Reading a minibinder interface with an Advenella helix-turn-helix protein

A tyrosine stands out on one helix of the target, an HTH cro/C1-type domain-containing protein from Advenella. Together with an isoleucine and a methionine, its ring offers a nonpolar patch amid charged and polar side chains. A 90-residue minibinder against this site was edited one candidate at a time, each built on the running best. All structures and binding outcomes here are model predictions, and experiments might show something different.

Target sequence: MIEDQKMRVAKLKDLIGEQSIAAFCRKFEKIDPNYISQILNGHRSFGEKAARTMEEKLGLPPGWFDRRSDYVWPFTSITYQEYLRLEAADQHEIETLLGLKALKIRVSKNN

Starting binder sequence: SAARRAARRFPEHRDAILDYLAESFLPFLEDDDEREVRAALRDARSGDEDTLLRGLRVLGPQYYFGVRPGYSIDDDEDLERFVDEVVARL

The predicted pose of the binder on its target:
């Protein structure tokens, strides 16, 4: 098993958390628990195609299993997982504020 | 035999079982595993009993164990258990 596949399995374990595999799969459309068990136990690899398919079924952004959250997440006061748990309205307010601050960057006077 | 009894009972649930596997299991598979399971799903739709059993004997190991391509179930009790377990997920 290669480093990427180990990271993908670790991220899936984090998503499942303390849930049983069956309880986790019941929350989502058309994910077989035996398949999940096989990749968690190492009997089947969690490759790129499988990762993209899993992202689609879980409603995650494409490439999610291949990203380190801490690498692409610039904030220290809130984790990516905490951000995902915010209500949509709160997420929108944060995005709006970020957009307003970004206007200063786009009009930058660097010389 | 138990295998032939399971194979004859399988048609009662065949479309549901095969649709479930095609939607919930097959899309995650890669390379030779995908080809083997896709072919086995096609064989399991056959009206010919021997062809149908050939398909089920491939699907069982892939579904339960994630074994390498080319394995099949020789144990009729394992085949009957495969059918029963997938029916239970419907």
């Amino acid at each position: 098993m290669i480093e990427d596949q180990k990271m993908r399995v670790a991220k899936l374990k984090d998503l499942i958390g303390e849930q049983s595999i069956a309880a986790f799969c019941r929350k989502f459309e058309k994910i077989d628990p035996n398949y999940i068990s096989q990749i968690l136990n190492g009997h089947r690899s969690f490759g790129e195609k499988a990762a993209r398919t899993m992202e689609e079924k879980l409603g995650l952004p494409p490439g999610w299993f291949d990203r380190r959250s801490d690498y692409v997440w610039p904030f220290t006061s809130i984790t990516y997982q905490e951000y995902l748990r915010l209500e949509a309205a709160d997420q929108h307010e944060i995005e709006t504020l970020l957009g307003l601050k970004a206007l200063k960057i786009r009009v930058s006077k660097n010389n | 035999s138990a295998a032939r009894r399971a194979a004859r009972r399988f048609p009662e649930h065949r479309d549901a079982i095969l649709d479930y596997l095609a939607e919930s299991f097959l899309p995650f598979l890669e390379d030779d595993d995908e080809r083997e399971v896709r072919a086995a799903l096609r064989d399991a739709r056959s009206g010919d009993e021997d062809t149908l059993l050939r398909g089920l004997r491939v699907l069982g190991p892939q579904y339960y164990f994630g074994v390498r391509p080319g394995y099949s179930i020789d144990d009729d009790e394992d085949l009957e258990r495969f059918v029963d377990e997938v029916v239970a997920r419907l």

In the starting model, binder Phe28, on the first helix, lay against target Ile31, Tyr35, Thr53, Met54 and Lys57, while binder Phe25 and Leu29 also rested on Tyr35. Target Asp32 formed hydrogen bonds with binder Tyr20 and Tyr63 and a salt bridge with binder Arg89. Binder Asp33 and Glu34 paired with target Arg44 and Lys49, respectively.

The first candidate, S24Y/F28S/E85Q, was predicted to bind far less tightly than the starting design. It could not be placed reliably on the target, so only the old contacts offered clues. Binder Ser24 had sat against target Lys30, Ile31 and Asp32, where tyrosine may be too bulky, and serine at 28 removed the ring covering the nonpolar patch. Binder Glu85 had only grazed target Asn34. The first two edits were the likelier causes, but neither was isolated.

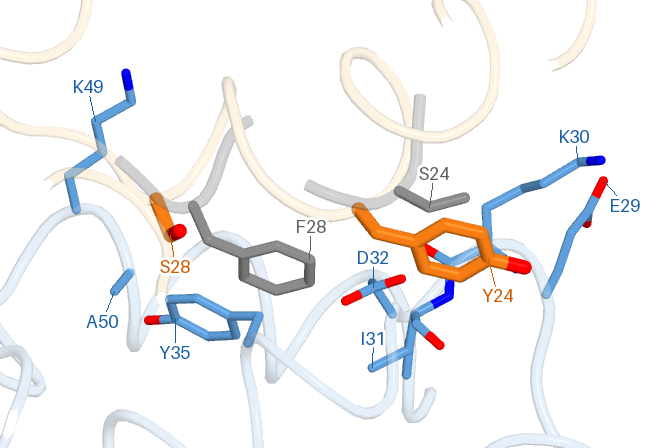
F28S and S24Y are laid onto the earlier pose near target Lys30, Ile31, Asp32 and Tyr35, with old side chains gray, new ones orange and target residues blue. Throughout, dashed lines are the polar contacts of just the one model drawn; the text counts only contacts that most of the models share.

Where P11D/R42E was made, the binder's predicted affinity climbed, and this candidate became the running best. Neither position 11 on the first helix nor position 42 on the second held a steady contact with the target, before or after, so the contacts did not explain the gain. A more negative binder might suit a site rich in lysine and arginine, though that is conjecture.

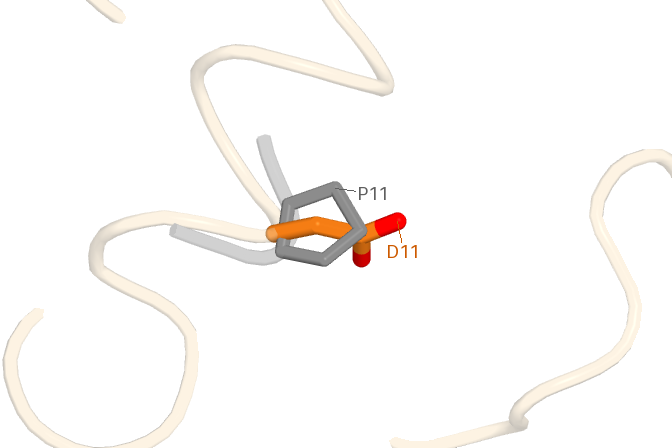
P11D is shown with no target residue close enough to be drawn.

Applied to this binder, F28L/G66H was predicted to be highly detrimental to binding. No dependable pose emerged. Leucine is nonpolar but lacks the broad, flat face of binder Phe28 and may cover the patch less well. Histidine also added bulk at loop residue Gly66, which had skirted target Asn41 and His43.

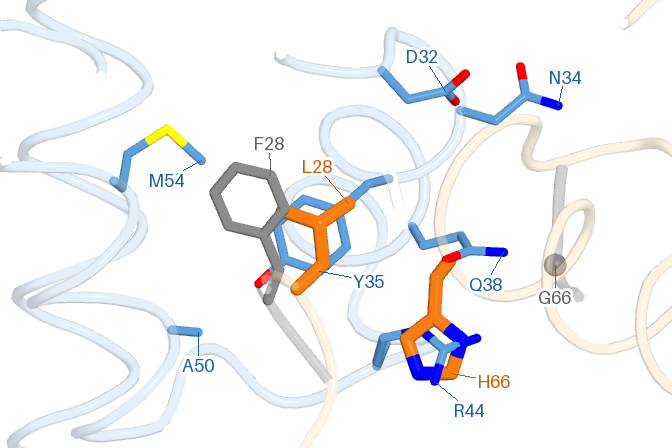
F28L and G66H are overlaid on the earlier pose with target Asn34, Tyr35, Gln38, Arg44 and Met54.

As a result of L29R/E30H, much of the computed affinity was lost, and the binder's placement became uncertain. In the loop after the first helix, binder Leu29 had leaned on target Tyr35 and Arg44, while Glu30 hydrogen-bonded to the backbone of target Glu48, Lys49 and Ala50. Those residues begin a helix, where exposed amide groups welcome a carboxylate. Histidine probably served that role poorly, and the new arginine may have been repelled by target Arg44.

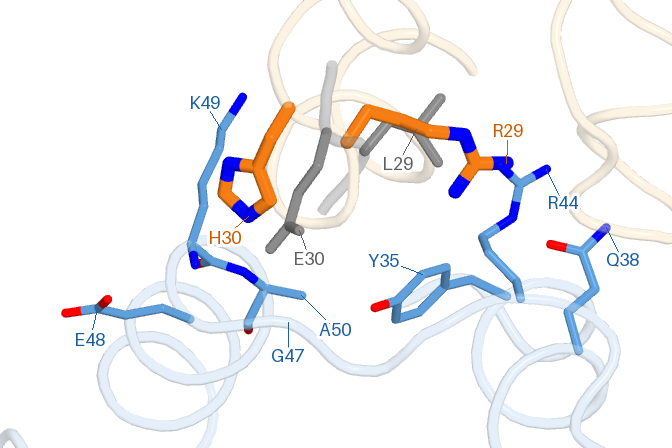
E30H and L29R are superimposed on the earlier pose beside target Tyr35, Arg44, Glu48, Lys49 and Ala50.

For the E23D/Y64F/F65K candidate, predicted affinity rose, and all three edits joined P11D/R42E in the running best. On the first helix, binder Asp23 kept the salt bridge to target Lys30. Position 64, on the third helix, still only brushed target Asn34 and Gln38. In the following loop, Lys65 kept a backbone hydrogen bond to target Gln38, but gave up packing on His43 and brought a like charge near Arg44. Binder Phe25 regained a contact with target Asp32 seen in the starting model. These mixed changes did not clearly explain the gain or credit any one edit.

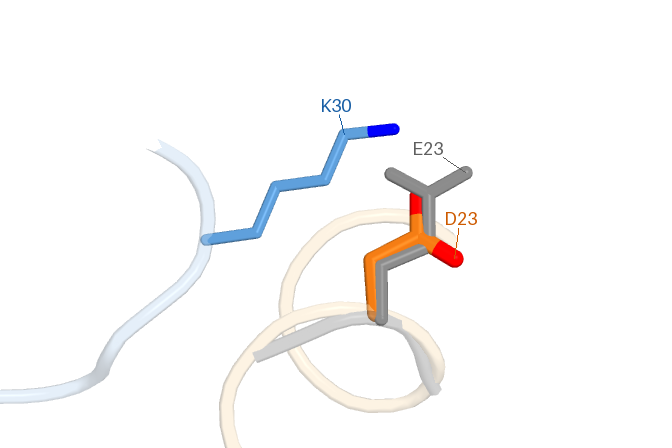
E23D is shown beside target Lys30.

Bearing F25W/F64Q/K65G, the binder was expected to bind less strongly. Trp25 still met target Tyr35 but no longer Asp32, Gln64 stayed peripheral, and Gly65 lost the backbone hydrogen bond to target Gln38. Binder Leu29 also came away from target Tyr35, and binder Glu30 from target Lys49. The larger ring or a more flexible loop may have unsettled the fit.

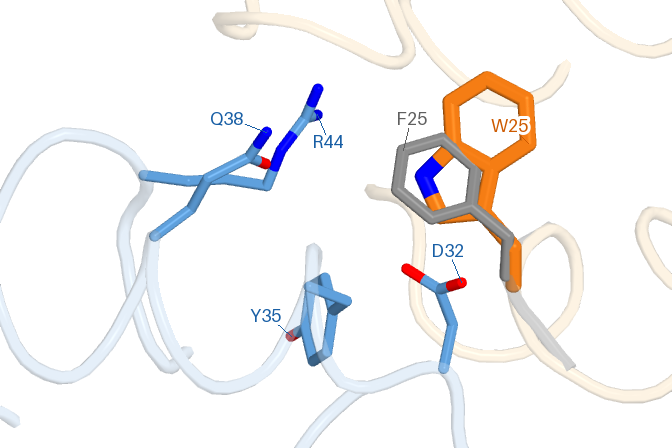
F25W is shown among target Asp32, Tyr35, Gln38 and Arg44.

The D23N/Q62A/G66D candidate was modelled as binding far less tightly than the running best. Neutral Asn23 lost the salt bridge to target Lys30. On the third helix, Ala62 kept its backbone hydrogen bonds but lacked the side-chain bond from glutamine to target Arg44. Asp66 gained packing against target His43, while binder Ser24, Lys65 and Val67 lost contacts with target Ile31, Gln38 and Asn34, respectively. Several modest losses plausibly added up.

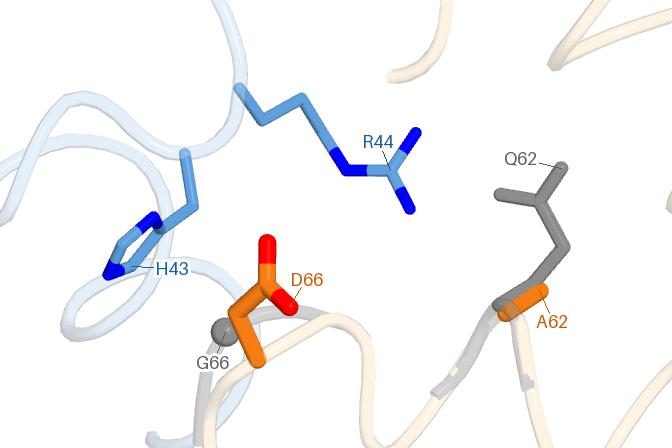
Q62A and G66D are shown with target His43 and Arg44.

Where D23S/L29F/V67L was made, predicted affinity was roughly preserved, and the edits were not carried forward. Phe29 made the same contacts as leucine, loop residue Leu67 reached target Ser37 as well as Asn34 and Gln38, and binder Gly66 gained a backbone hydrogen bond to target His43. Against this, Ser23 lost the salt bridge, and binder Glu30 and Lys65 gave up some hydrogen bonding. Gains and losses may have cancelled, which suggests that the charge at 23 was dispensable in this setting.

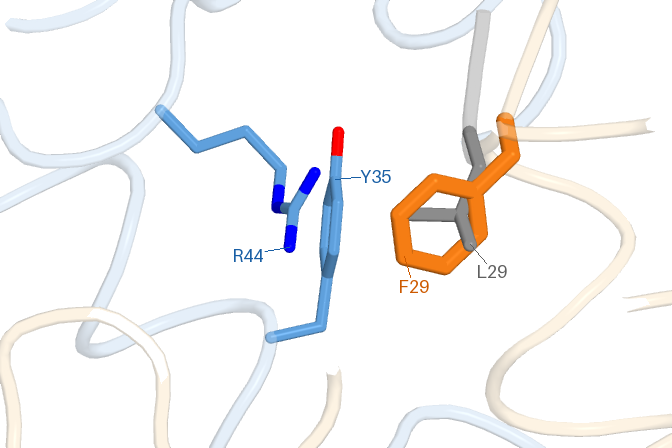
L29F is shown next to target Tyr35 and Arg44.

Applied to the running best, L26F/F28Q/G66H was predicted to be very harmful to binding. The model settled on no trustworthy arrangement. Glutamine at 28 offered a polar amide to the patch that phenylalanine had covered, a likely mismatch. Binder Leu26 had made no lasting target contact, although enlarging it could have disturbed the first helix, and His66 again could not be judged separately.

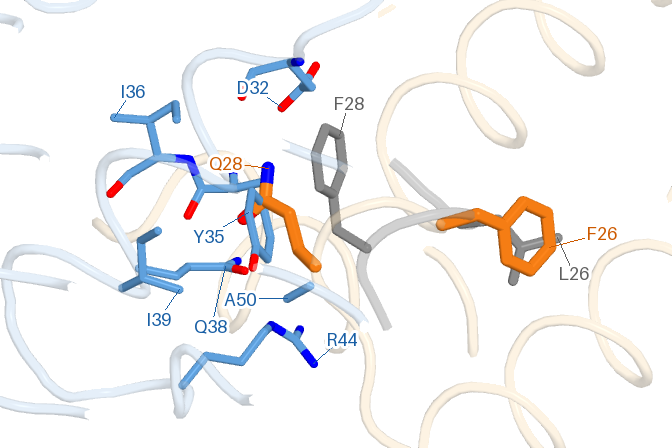
F28Q and L26F are laid onto the earlier pose near target Tyr35, Ile36, Gln38 and Ile39.

As a result of F28A/F64L, some modelled affinity was lost. Ala28 still touched target Tyr35 and Thr53 and added a backbone hydrogen bond to Tyr35, but it no longer reached Ile31, Met54 or Lys57. Binder Ser24 also lost target Ile31, binder Glu30 gained a bond to the backbone of target Gly47, and Leu64 remained marginal. Reduced nonpolar coverage was the most natural reading, since a methyl group buries much less surface than a ring.

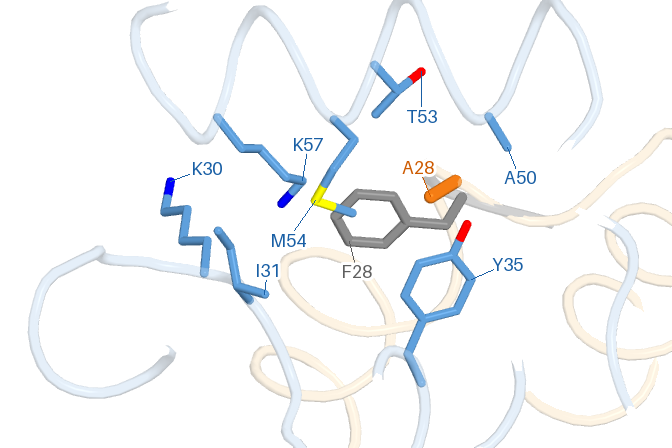
F28A is shown with target Ile31, Tyr35, Thr53, Met54 and Lys57.

For the S24D/K65Y/R89S candidate, computed affinity fell sharply, leaving no credible pose. Binder Ser24 had shared a backbone hydrogen bond with target Asp32, and Arg89, on the binder's fourth helix, had paired with that same acid while contacting Pro33 and Asn34. Adding a negative charge near Asp32 while removing its positive partner was probably unfavorable. The part played by Tyr65 was unknown.

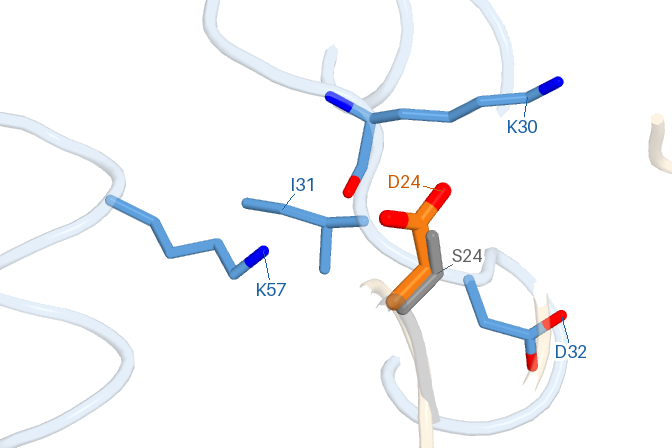
S24D is shown beside target Lys30, Ile31, Asp32 and Lys57.

Bearing D23G/E30R, the binder was predicted to bind much less strongly, and its position on the target was unresolved. Glycine removed the salt bridge to target Lys30 and tends to weaken helices. Arginine at 30 could not accept backbone hydrogen bonds as glutamate had, and it may have been repelled by target Lys49.

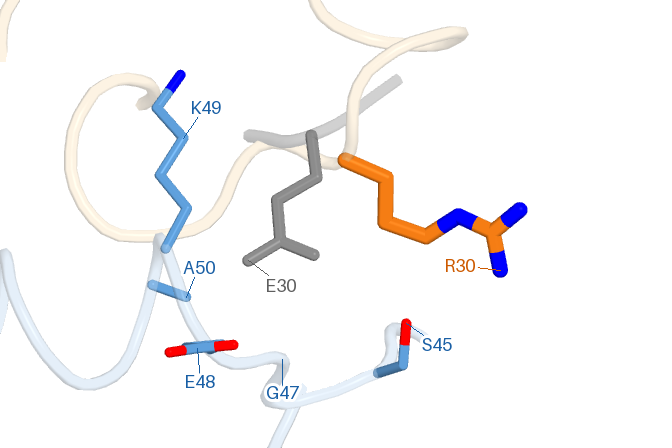
E30R is overlaid on the earlier pose with target Gly47, Glu48, Lys49 and Ala50.

The F28Y/L29R/Y63F candidate was expected to bind far less tightly than the running best. With no reliable pose, each edit remained a suspect. Tyr28 would bring a hydroxyl to the nonpolar patch, Arg29 would put positive charge near target Arg44, and Phe63, on the third helix, lacked the hydroxyl that had bonded to target Asp32.

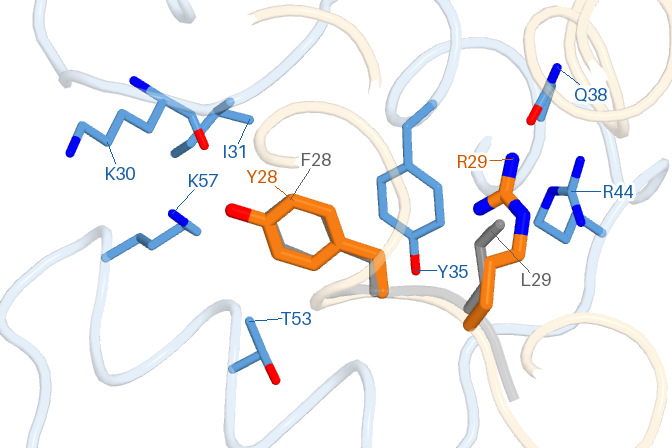
F28Y and L29R are superimposed on the earlier pose near target Ile31, Tyr35, Arg44, Thr53 and Lys57.

Where S24V/Y63F was made, predicted affinity dropped steeply. Val24 kept the contacts of serine. Phe63 kept its packing and backbone bonds but lost the hydrogen bond to target Asp32. Binder Asp23, Phe25 and Arg89 also lost packing against target Lys30, Asp32 and Pro33, respectively. Covering a carboxylate while removing one of its partners is usually costly, so the missing hydroxyl was a plausible cause, though branched valine may also have strained the helix.

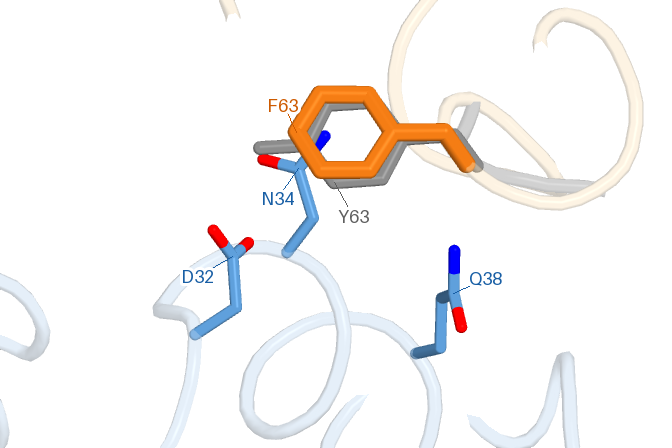
Y63F is shown with target Asp32, Asn34 and Gln38.

Applied to this binder, D23I/L29V/F64I was predicted to be strongly detrimental, and no convincing complex formed in the model. Ile23 could not pair with target Lys30, but that loss had been tolerated in the Ser23 candidate, so charge alone was a weak explanation. Valine at 29 may have been too short to span target Tyr35 and Arg44 as leucine and phenylalanine did. Position 64 had offered little contact to lose.

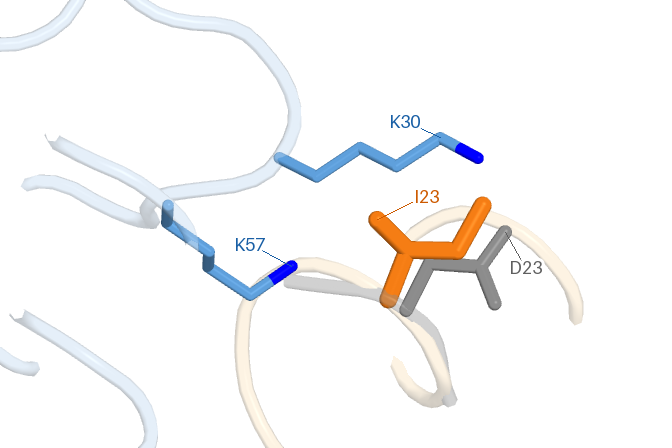
D23I is laid onto the earlier pose beside target Lys30 and Lys57.

As a result of F25Y/F28L/E30Y, a great deal of predicted affinity was lost. Tyr25 added hydrogen bonds to target Gln38 and Arg44, and Leu28 gained a backbone bond to target Tyr35 but fell short of Ile31. Tyr30 lay against target Ser45 and Gly47, without glutamate's bonds to the start of the helix. Binder Ser24 and Leu29 also lost contacts with target Asp32 and Lys49, respectively. New hydrogen bonds evidently did not guarantee a better interface.

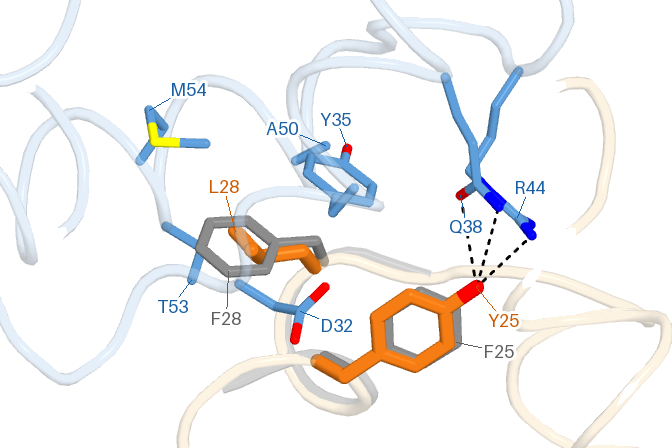
F28L and F25Y are shown among target Tyr35, Gln38, Arg44, Thr53 and Met54.

For the F25Y/V67T candidate, modelled affinity fell. Tyr25 kept its packing and bonded to target Arg44, and binder Gly66 gained a backbone bond to target His43, while Thr67 touched target Gln38 but no longer Asn34. The lost packing, or the cost of taking new hydroxyls out of water, may have outweighed the added bonds.

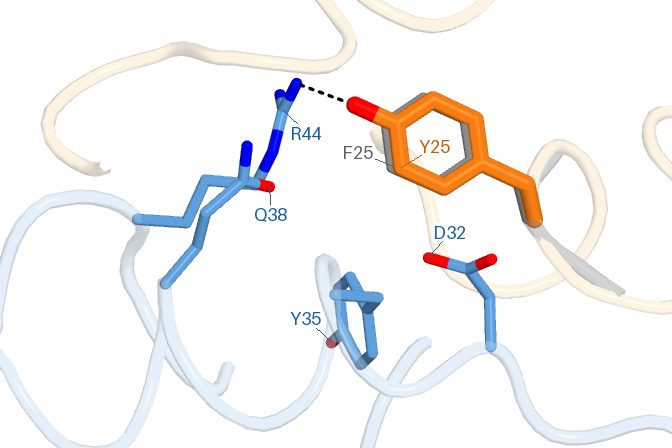
F25Y is shown with target Asp32, Tyr35, Gln38 and Arg44.

Bearing F25H/K65Q, the binder was computed to bind far less strongly. Phenylalanine had rested on target Asp32 and Tyr35, whereas His25 made only glancing contact with Tyr35, Gln38 and Arg44. Gln65 kept the backbone bond to target Gln38 and removed the like charge near Arg44. The contacts therefore pointed toward the smaller, more polar ring at 25, although it was not tested alone.

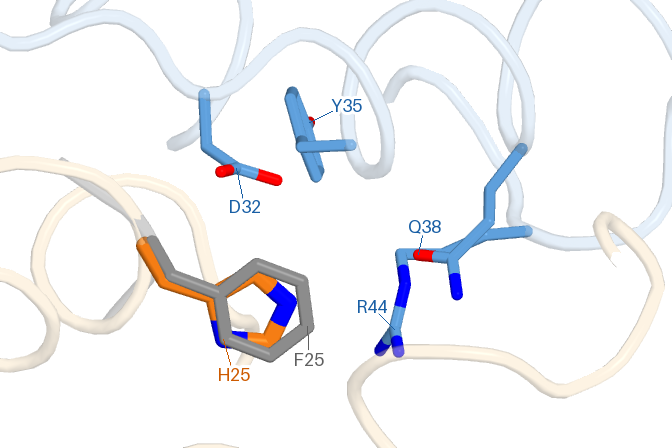
F25H is shown near target Asp32, Tyr35, Gln38 and Arg44.

The best design overall carried P11D/E23D/R42E/Y64F/F65K. It was predicted to bind far better than the starting design, with a confidently modelled interface.

Final binder sequence: SAARRAARRFDEHRDAILDYLADSFLPFLEDDDEREVRAALEDARSGDEDTLLRGLRVLGPQYFKGVRPGYSIDDDEDLERFVDEVVARL

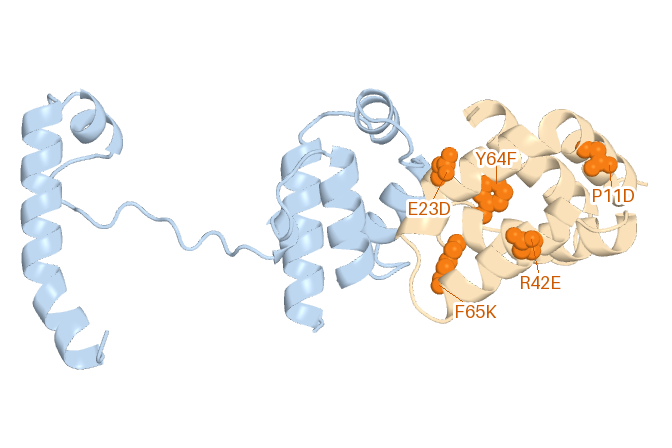
The whole final complex is shown with the target pale blue, the binder pale orange and the side chains that differ from the start as orange spheres.

For this target, the predictions favored a nonpolar center surrounded by matched polar partners, although edits always came in groups and individual roles remain inferences. At the center, they favored binder Phe28 across target Ile31, Tyr35 and Met54, with Phe25 and a sizeable nonpolar residue at 29, leucine or perhaps phenylalanine, also against Tyr35. Around target Asp32, they favored keeping binder Tyr63, Arg89 and a small Ser24, alongside the unedited Tyr20. Binder Glu30 suited the start of the target helix at Glu48, and binder Gln62 suited target Arg44.

The predicted gains came from edits at the rim or away from the interface that left these residues in place. The predictions disfavored candidates that shrank or added polarity to the rings at binder positions 25 and 28, enlarged 25 to tryptophan, put arginine at 29 or 30, or deprived target Asp32 of its partners.